A surface rich in arginine and small polar residues is an awkward place to bind. Water already satisfies its polar groups, so a binder must offer new partners to those it covers. The target here, a PadR-like family transcriptional regulator, presents such a site, and the binder is a helical miniprotein of 90 residues. All structures, and all verdicts on whether binding rises or falls, are computed rather than measured.

Target sequence: MKGSNLGEFQEVVLLSILILDDEAYGLKIQQELSSRLKRTLSRGALHTALTRLEEKGFITSHTGGATAERGGRRKRYYTLTNAGKEALKQARELRDEMWSLIPKLSLS

Starting binder: MSDEEYEKLLEEAIEAYKEAKKEVDSEEAKEFALAILAFIKAIALDPDYLKDGEFEKESKELREEYKKIIKKFPNEKLKELMKIFLKLLQ

The two are predicted to dock like this:
């Protein structure tokens, strides 16, 4: 296996799903990411990432009840699997280790 | 289009995608099949995407890439995916 094999965008998509918790559906994920990245995020690009993450087994989805926010249309909610949580944890641990090795003056 | 019609087309697209992925040998063709499925999901799960300011550009790019991919890697299930996408645009 290729270890975590998370692209940078895939990582922030997973983080956004965790941040949104029980409200992690496509439009909300897009809004969360667009706000944090300070740029308009293509829905096509987002759904490509979600589809690939689901295919890798890092997320699952289910259809939830309609809400007034969508005019009553059902939404597809996403949650991380254990494999997805582990991939995210490993990606962070690698970065934390590398950050810890940076000489102090290099970032000052 | 009703929620039921979108759900039916999405189910058909998922099946066509699975079959296309089994039938093509090229990673390029597999990645493109995934891209088509992702656009179908984006529309079916949020039809307001059709009115998104970037949609026409993204749709055009997908259709242009399809012409190249289908010449290099002909596949009936990949064609089926594209037909489903085109139905969603009507």
């Amino acid at each position: 296996m290729k270890g975590s094999n998370l692209g940078e965008f895939q990582e922030v998509v997973l983080l956004s799903i965790l941040i949104l918790d029980d409200e992690a559906y496509g439009l909300k994920i897009q809004q969360e990411l667009s706000s944090r990245l300070k740029r308009t995020l293509s829905r096509g690009a987002l759904h490509t990432a979600l589809t690939r993450l689901e295919e890798k087994g890092f997320i699952t989805s289910h259809t939830g009840g309609a809400t007034a926010e969508r005019g009553g249309r059902r939404k597809r909610y996403y949650t991380l699997t254990n494999a997805g949580k582990e991939a995210l944890k490993q990606a962070r641990e690698l970065r934390d280790e590398m950050w810890s090795l940076i000489p102090k003056l290099s970032l000052s | 289009m009703s929620d039921e019609e979108y759900e039916k087309l999405l189910e058909e697209a998922i099946e066509a995608y699975k079959e296309a992925k089994k039938e093509v040998d090229s990673e390029e063709a597999k990645e493109f099949a995934l891209a088509i499925l992702a656009f179908i999901k984006a529309i079916a799960l949020d039809p307001d995407y059709l009115k998104d300011g970037e949609f026409e550009k993204e749709s055009k790019e997908l259709r242009e890439e399809y012409k190249k991919i289908i010449k290099k890697f002909p596949n009936e299930k990949l064609k089926e995916l594209m037909k489903i996408f085109l139905k969603l645009l009507q």

The binder's second helix lies against the target helix running from Arg43 to Glu55. Each variant is built on, and compared with, the template, meaning the best design so far.

## Variant 1: A38L

In the model, A38L appears to compromise binding. Binder Ala38, in the second helix, rests against target His47 and Thr48, whereas the leucine variant has no reliable bound structure. A methyl group lets two helices approach closely, and leucine probably holds them apart.

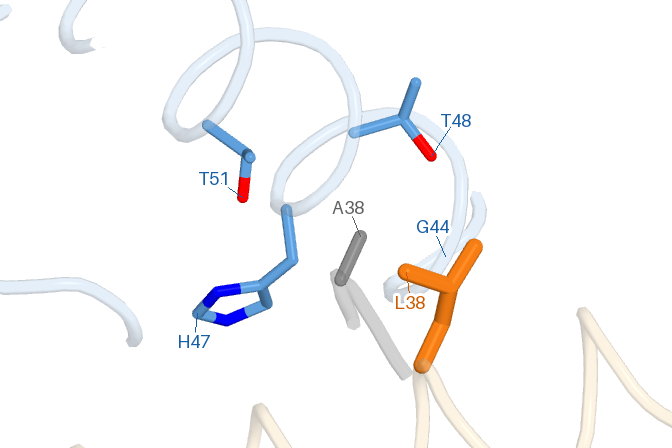
A38L beside target Gly44, His47, Thr48 and Thr51, with the old side chain gray, the new one orange and target residues blue. Each close-up shows one of several predicted models, with close polar atoms joined by dashes; the description keeps to bonds found in a majority of the models.

## Variant 2: A38Q

Modeling suggests that with A38Q the binder loses much of its affinity. Glutamine is flexible and could in principle hydrogen-bond to target His47 or Thr48, yet no convincing complex emerges. Since a polar replacement fails as well as a greasy one, size is the likelier obstacle.

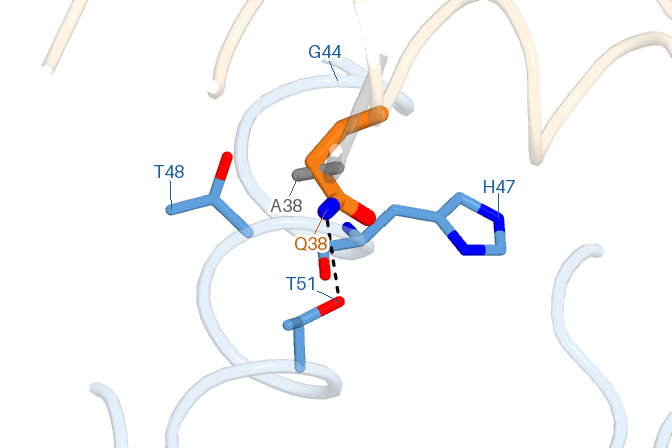
A38Q with target Gly44, His47, Thr48 and Thr51.

## Variant 3: D3E/L34F/E58L

D3E/L34F/E58L is predicted to weaken binding. In the template, binder Asp3 forms a salt bridge with target Arg73, binder Leu34 lies on target Thr51 and Arg52, and binder Glu58 hydrogen-bonds to target Ser42. The variant's placement is uncertain, and with three helices altered together, no single replacement can be blamed.

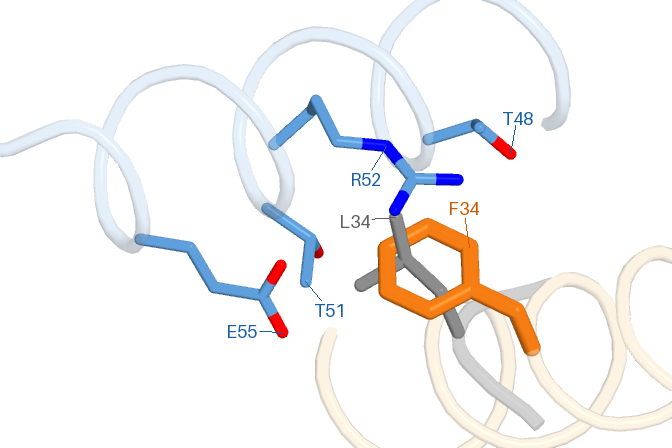
L34F with target Thr48, Thr51, Arg52 and Glu55.

## Variant 4: D46W

Under D46W, computed affinity moves sharply downward. Binder Asp46, in the loop after the second helix, pairs with target Arg43. Tryptophan removes the negative charge and adds a large ring, either of which could explain why the binder no longer settles into a definite position.

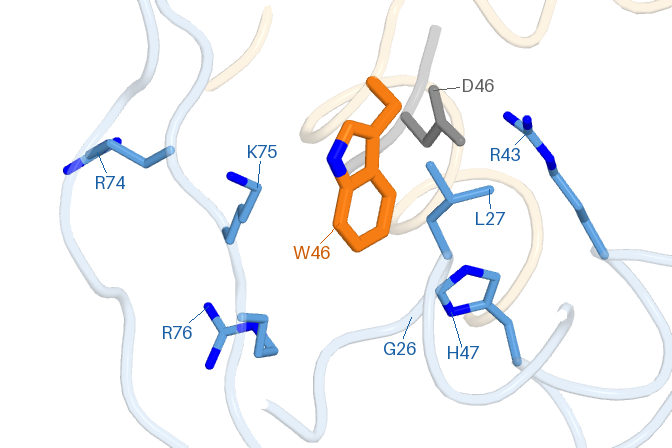
D46W with nearby target residues, including Arg43, His47 and Arg76.

## Variant 5: F39L/A42V

In the calculations, F39L/A42V appears to boost binding greatly, and this variant becomes the template. Both replacements lie in the binder's second helix. Its Phe39 rests on target Gly44, which leucine only grazes, while valine at position 42 reaches target Arg43 in addition to the His47 that alanine touches.

Elsewhere, binder Leu34 gains contact with target Thr48 and binder Lys41 hydrogen-bonds to target Thr51, although binder Glu31 loses its salt bridge to target Arg52. Trimming one side chain and enlarging another may seat the helix better, but this variant cannot separate their contributions.

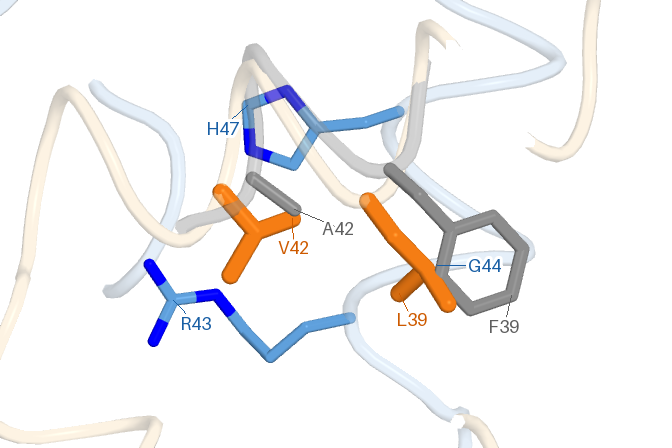
F39L/A42V with target Arg43, Gly44 and His47.

## Variant 6: A38H

With A38H, modeling suggests a large loss of affinity. The fit of binder Ala38 against target His47 and Thr48 gives way to a poorly defined complex. An imidazole ring is much larger than a methyl, so space here seems just as limited in the new template.

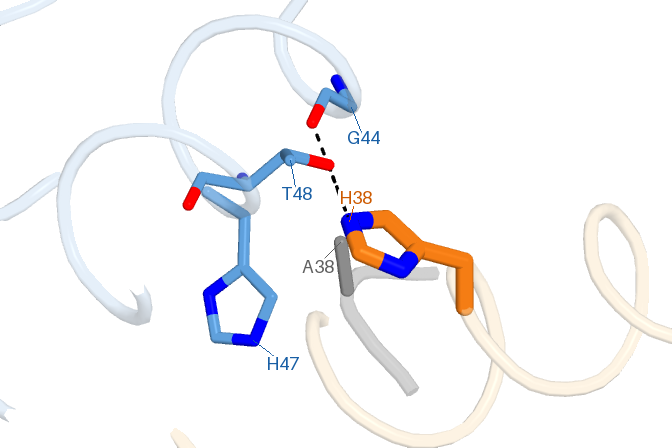
A38H with target Gly44, His47 and Thr48.

## Variant 7: E54F

E54F is predicted to weaken binding severely. The binder's Glu54, in its fourth helix, only brushes target Thr40 and Ser42, and phenylalanine finds no lasting partner. Binder Glu58 loses its hydrogen bond to target Ser42, while binder Tyr17, Glu31 and Tyr49 gain contacts with target Thr51, Arg52 and Arg43, respectively. The lost bond may matter, but these mixed changes do not readily explain so large a drop.

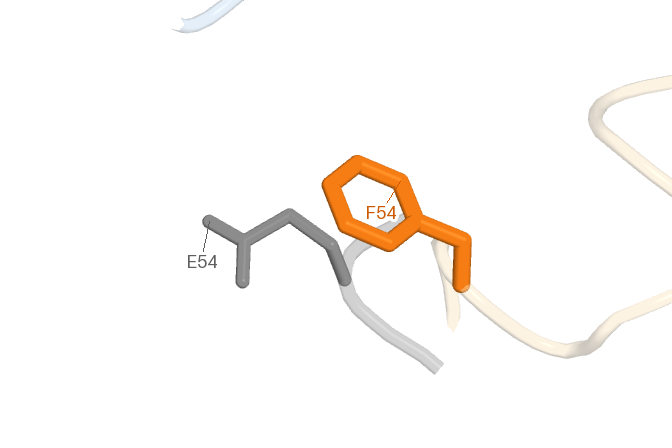
E54F, with the old binder laid onto the new pose and no target residue close enough to draw.

## Variant 8: V42Y/E54N

Under V42Y/E54N, expected affinity falls steeply. Binder Val42 fits against target Arg43 and His47, whereas binder Glu54 is peripheral. Tyrosine may be too large for the gap between the helices, but the variant yields no trustworthy structure, and the asparagine could also contribute.

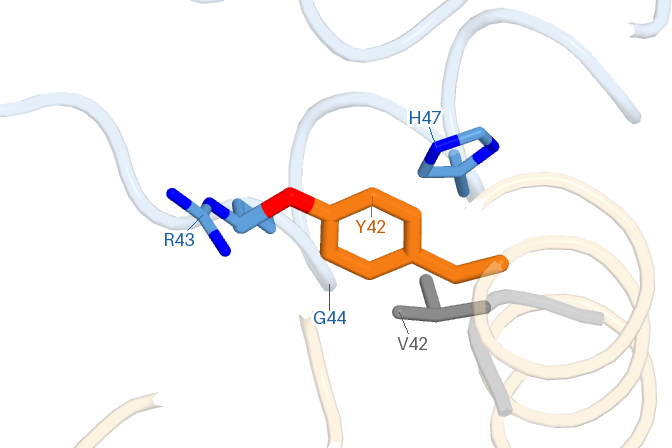
V42Y with target Arg43, Gly44 and His47.

## Variant 9: L34R/V42A/E58Y

In the model, L34R/V42A/E58Y appears to compromise binding badly, leaving the complex unresolved. Binder Leu34 covers target Thr48, Thr51 and Arg52, so arginine there could meet a like charge. Binder Glu58 hydrogen-bonds to target Ser42 and the Gly44 backbone, an arrangement tyrosine is unlikely to reproduce. The effect of shortening binder Val42 cannot be told apart from these.

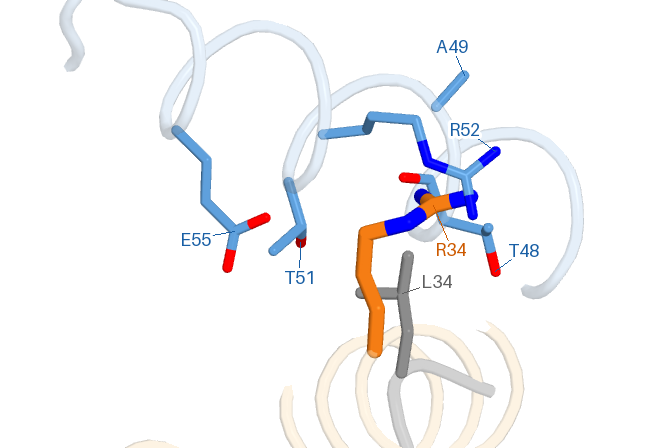
L34R, laid onto the earlier design's pose, with target Thr48, Thr51, Arg52 and Glu55.

## Variant 10: Y17R/E58T

Modeling suggests that Y17R/E58T costs the binder much of its affinity. Binder Tyr17, in the first helix, touches and hydrogen-bonds to target Glu55, and arginine substitutes a salt bridge. Binder Glu31 also regains target Arg52. Threonine at binder position 58, however, loses hold of target Ser42 and Gly44. New salt bridges need not repay lost hydrogen bonds, though either replacement could be responsible.

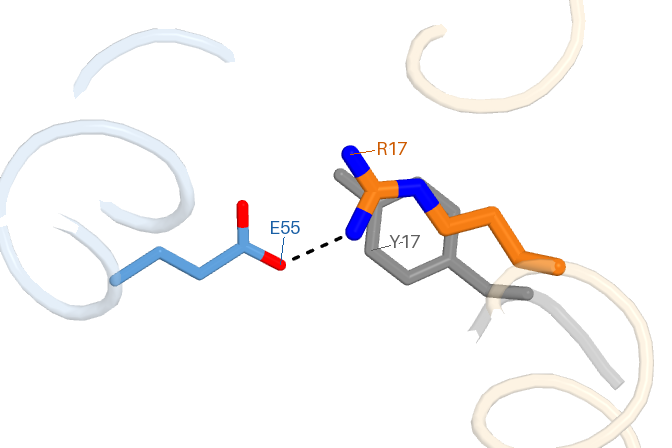
Y17R with target Glu55.

## Variant 11: L34A/Y49V/E54F

L34A/Y49V/E54F is predicted to weaken binding greatly, with no dependable placement on the target. The first two replacements shrink binder Leu34, which covers target Thr48, Thr51 and Arg52, and binder Tyr49, which leans on target Arg43 from the third helix. Lost packing is plausible, but E54F is already very costly alone.

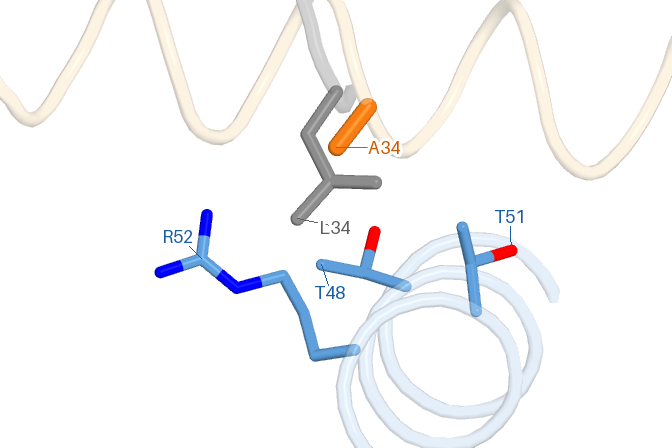
L34A with target Thr48, Thr51 and Arg52.

## Variant 12: K41N/V42E/D46P

Under K41N/V42E/D46P, computed affinity drops far below the template's. Binder Lys41 hydrogen-bonds to target Thr51, binder Val42 touches target Arg43 and His47, and binder Asp46 pairs with that same arginine. The new contacts cannot be read with confidence. Asparagine may be too short, glutamate may be costly to bury, and proline cannot supply a salt bridge.

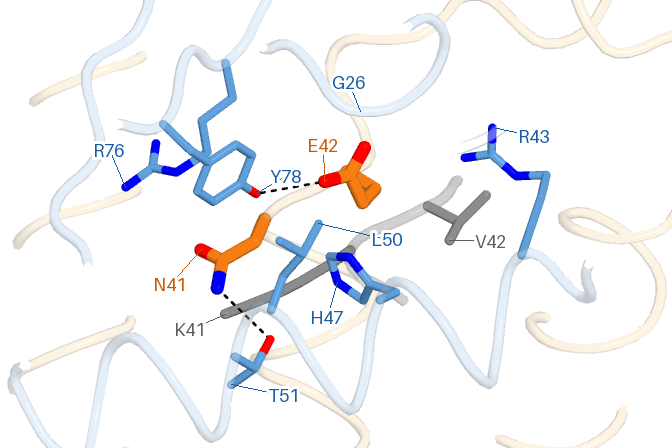
K41N/V42E with target residues including Arg43, His47 and Thr51.

## Variant 13: L34I/L45V/E54F

In the calculations, L34I/L45V/E54F appears to compromise binding heavily, and no clear complex forms. Binder Leu34 lies on the target helix, and binder Leu45 on target Arg76. Isoleucine and valine branch next to the backbone and suit helices less well than leucine, but the presence of E54F prevents a verdict on either.

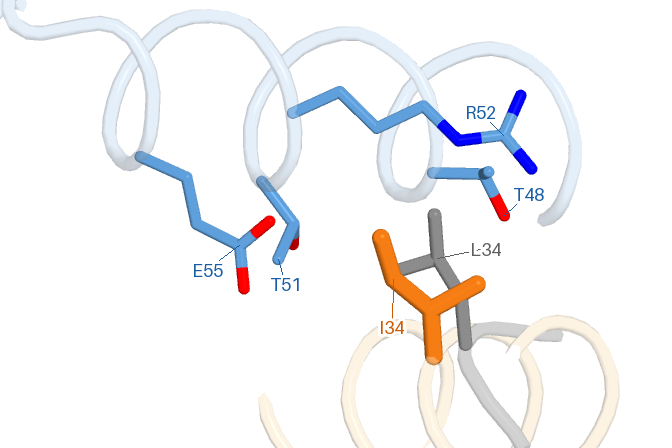
L34I with target Thr48, Thr51, Arg52 and Glu55.

## Variant 14: L34Q/E54L

With L34Q/E54L, modeling suggests that the binder loses a great deal of affinity, and its position becomes uncertain. Glutamine puts a polar amide where binder Leu34 covers target Thr48, Thr51 and Arg52, while leucine removes the charge of the peripheral binder Glu54. Either change in polarity might be unfavorable.

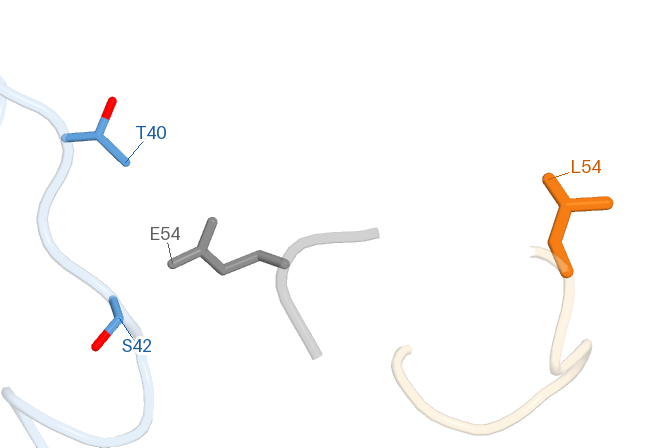
E54L, laid onto the earlier design's pose, with target Thr40 and Ser42.

## Variant 15: L34V/A38L/L45Y

L34V/A38L/L45Y is predicted to weaken binding drastically, and no reliable contacts can be assigned. All three replacements alter the contact face of the binder's second helix, which reaches from target Arg52 past His47 to Arg76. Crowding at binder position 38 is a reasonable suspect, since A38L alone harms the starting design.

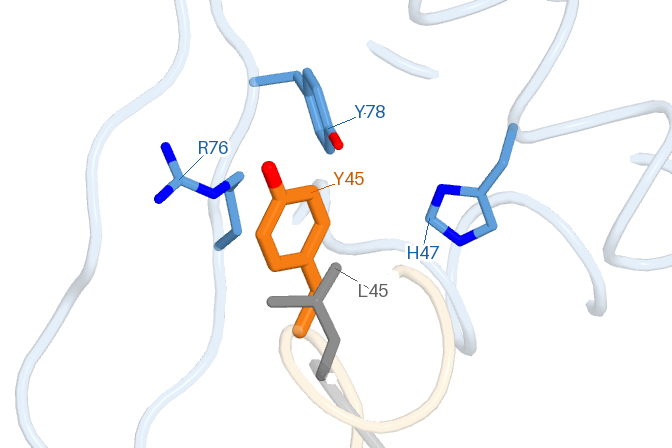
L45Y with target His47, Arg76 and Tyr78.

## Variant 16: E58L

Under E58L, predicted affinity moves far downward, and the complex is again ill defined. This variant isolates binder Glu58, which reaches from the fourth helix to hydrogen-bond with target Ser42 and the backbone of Gly44. A leucine side chain can make neither bond, which suggests that the carboxylate is an important anchor.

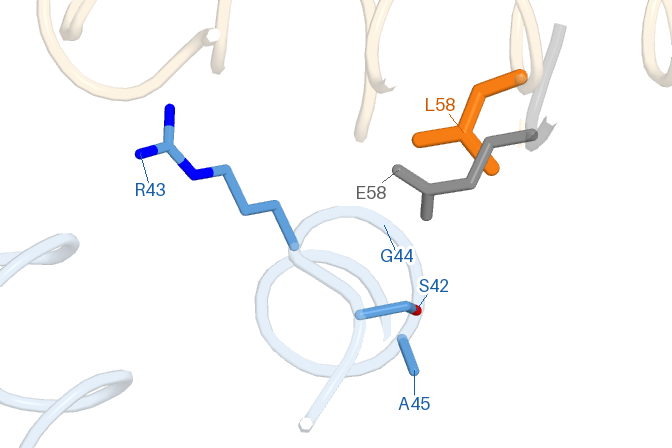
E58L with target Ser42, Arg43, Gly44 and Ala45.

## Variant 17: D3E/V42A/E54D

In the model, D3E/V42A/E54D appears to boost binding, and this variant becomes the template. Binder Asp3 has no steady partner in the outgoing template, but the longer glutamate forms a salt bridge with target Arg74 and a hydrogen bond to its backbone. Binder Ala42 only skims target Arg43 and His47, where valine packs, and binder Asp54 keeps its charge while giving up a marginal contact.

The new bonds are a plausible source of the gain, although no variant isolates them. Valine is evidently not essential at binder position 42.

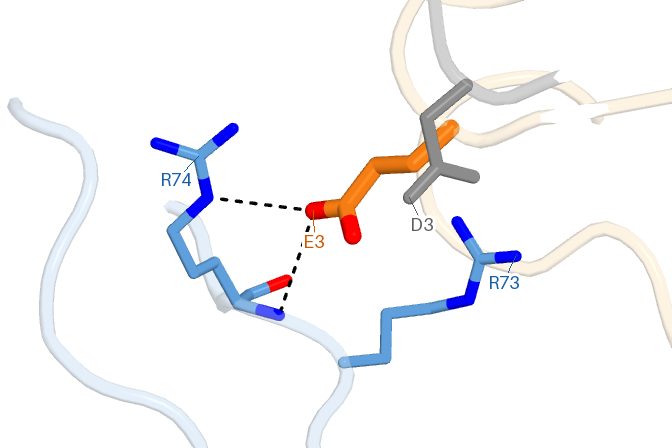
D3E with target Arg73 and Arg74.

## Variant 18: L45D

Modeling suggests that with L45D the binder gains affinity, and the replacement is kept. Binder Leu45, at the end of the second helix, rests on target Arg76. Aspartate instead lies against target Gly26 and His47 and hydrogen-bonds to the backbone of target Gly26 and Leu27, while binder Ala42 settles onto His47.

Target Gly26 and Leu27 begin a helix, where backbone NH groups lack their usual partners. A short carboxylate is well suited to capping them, which probably explains the gain.

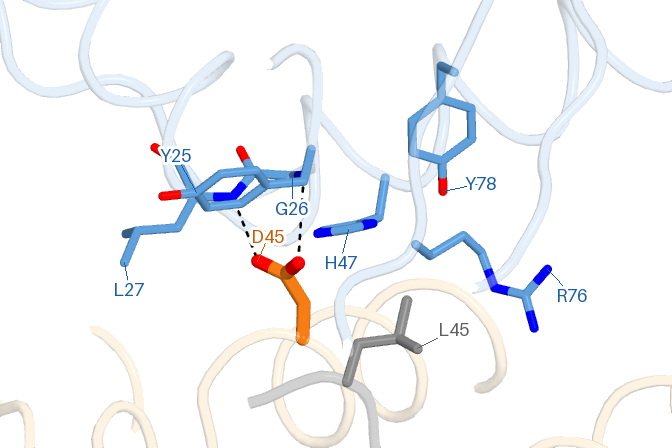
L45D with target residues including Gly26, Leu27, His47 and Arg76.

## The resulting design

Variant 18 is the best design overall, with a confidently modeled interface and predicted binding far better than that of the start. It carries D3E/F39L/L45D/E54D, position 42 having returned to alanine.

Final binder: MSEEEYEKLLEEAIEAYKEAKKEVDSEEAKEFALAILALIKAIADDPDYLKDGDFEKESKELREEYKKIIKKFPNEKLKELMKIFLKLLQ

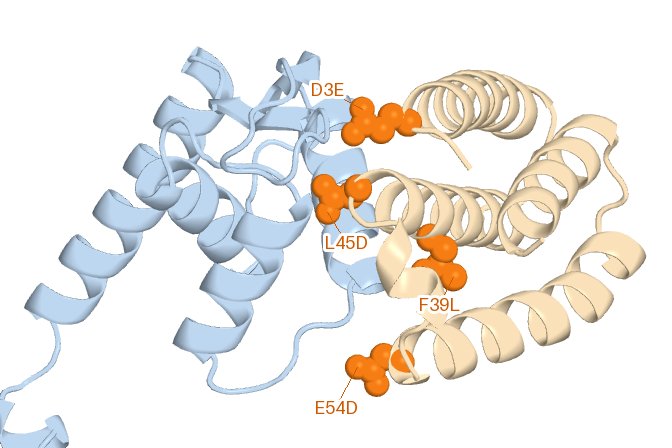
The whole final complex, with the target pale blue, the binder pale orange and side chains that differ from the start as orange spheres.

## What this target wants

The predictions favor a closely seated helix with modest nonpolar side chains at its center. Binder position 38 is best left as alanine against target Gly44, His47 and Thr48. The better designs have leucine at 34 and 39 and alanine or valine at 42, although those positions are only ever changed in combination.

Around this center, the predictions favor carboxylates with specific partners. Binder Asp45 meets the target backbone at Gly26 and Leu27, binder Asp46 pairs with target Arg43, and binder Glu58 holds target Ser42 and Gly44, each supported by a single replacement. With less direct evidence, binder Glu3, Tyr17, Lys41 and Tyr49 extend the interface to target Arg74, Glu55, Thr51 and Arg43, respectively.

The changes to avoid in the binder are added bulk at 38 and probably a large ring at 42, hydrophobic replacements for the acids at 46 and 58, and phenylalanine at 54, where the favored designs keep an acid even though it makes little or no contact with the target.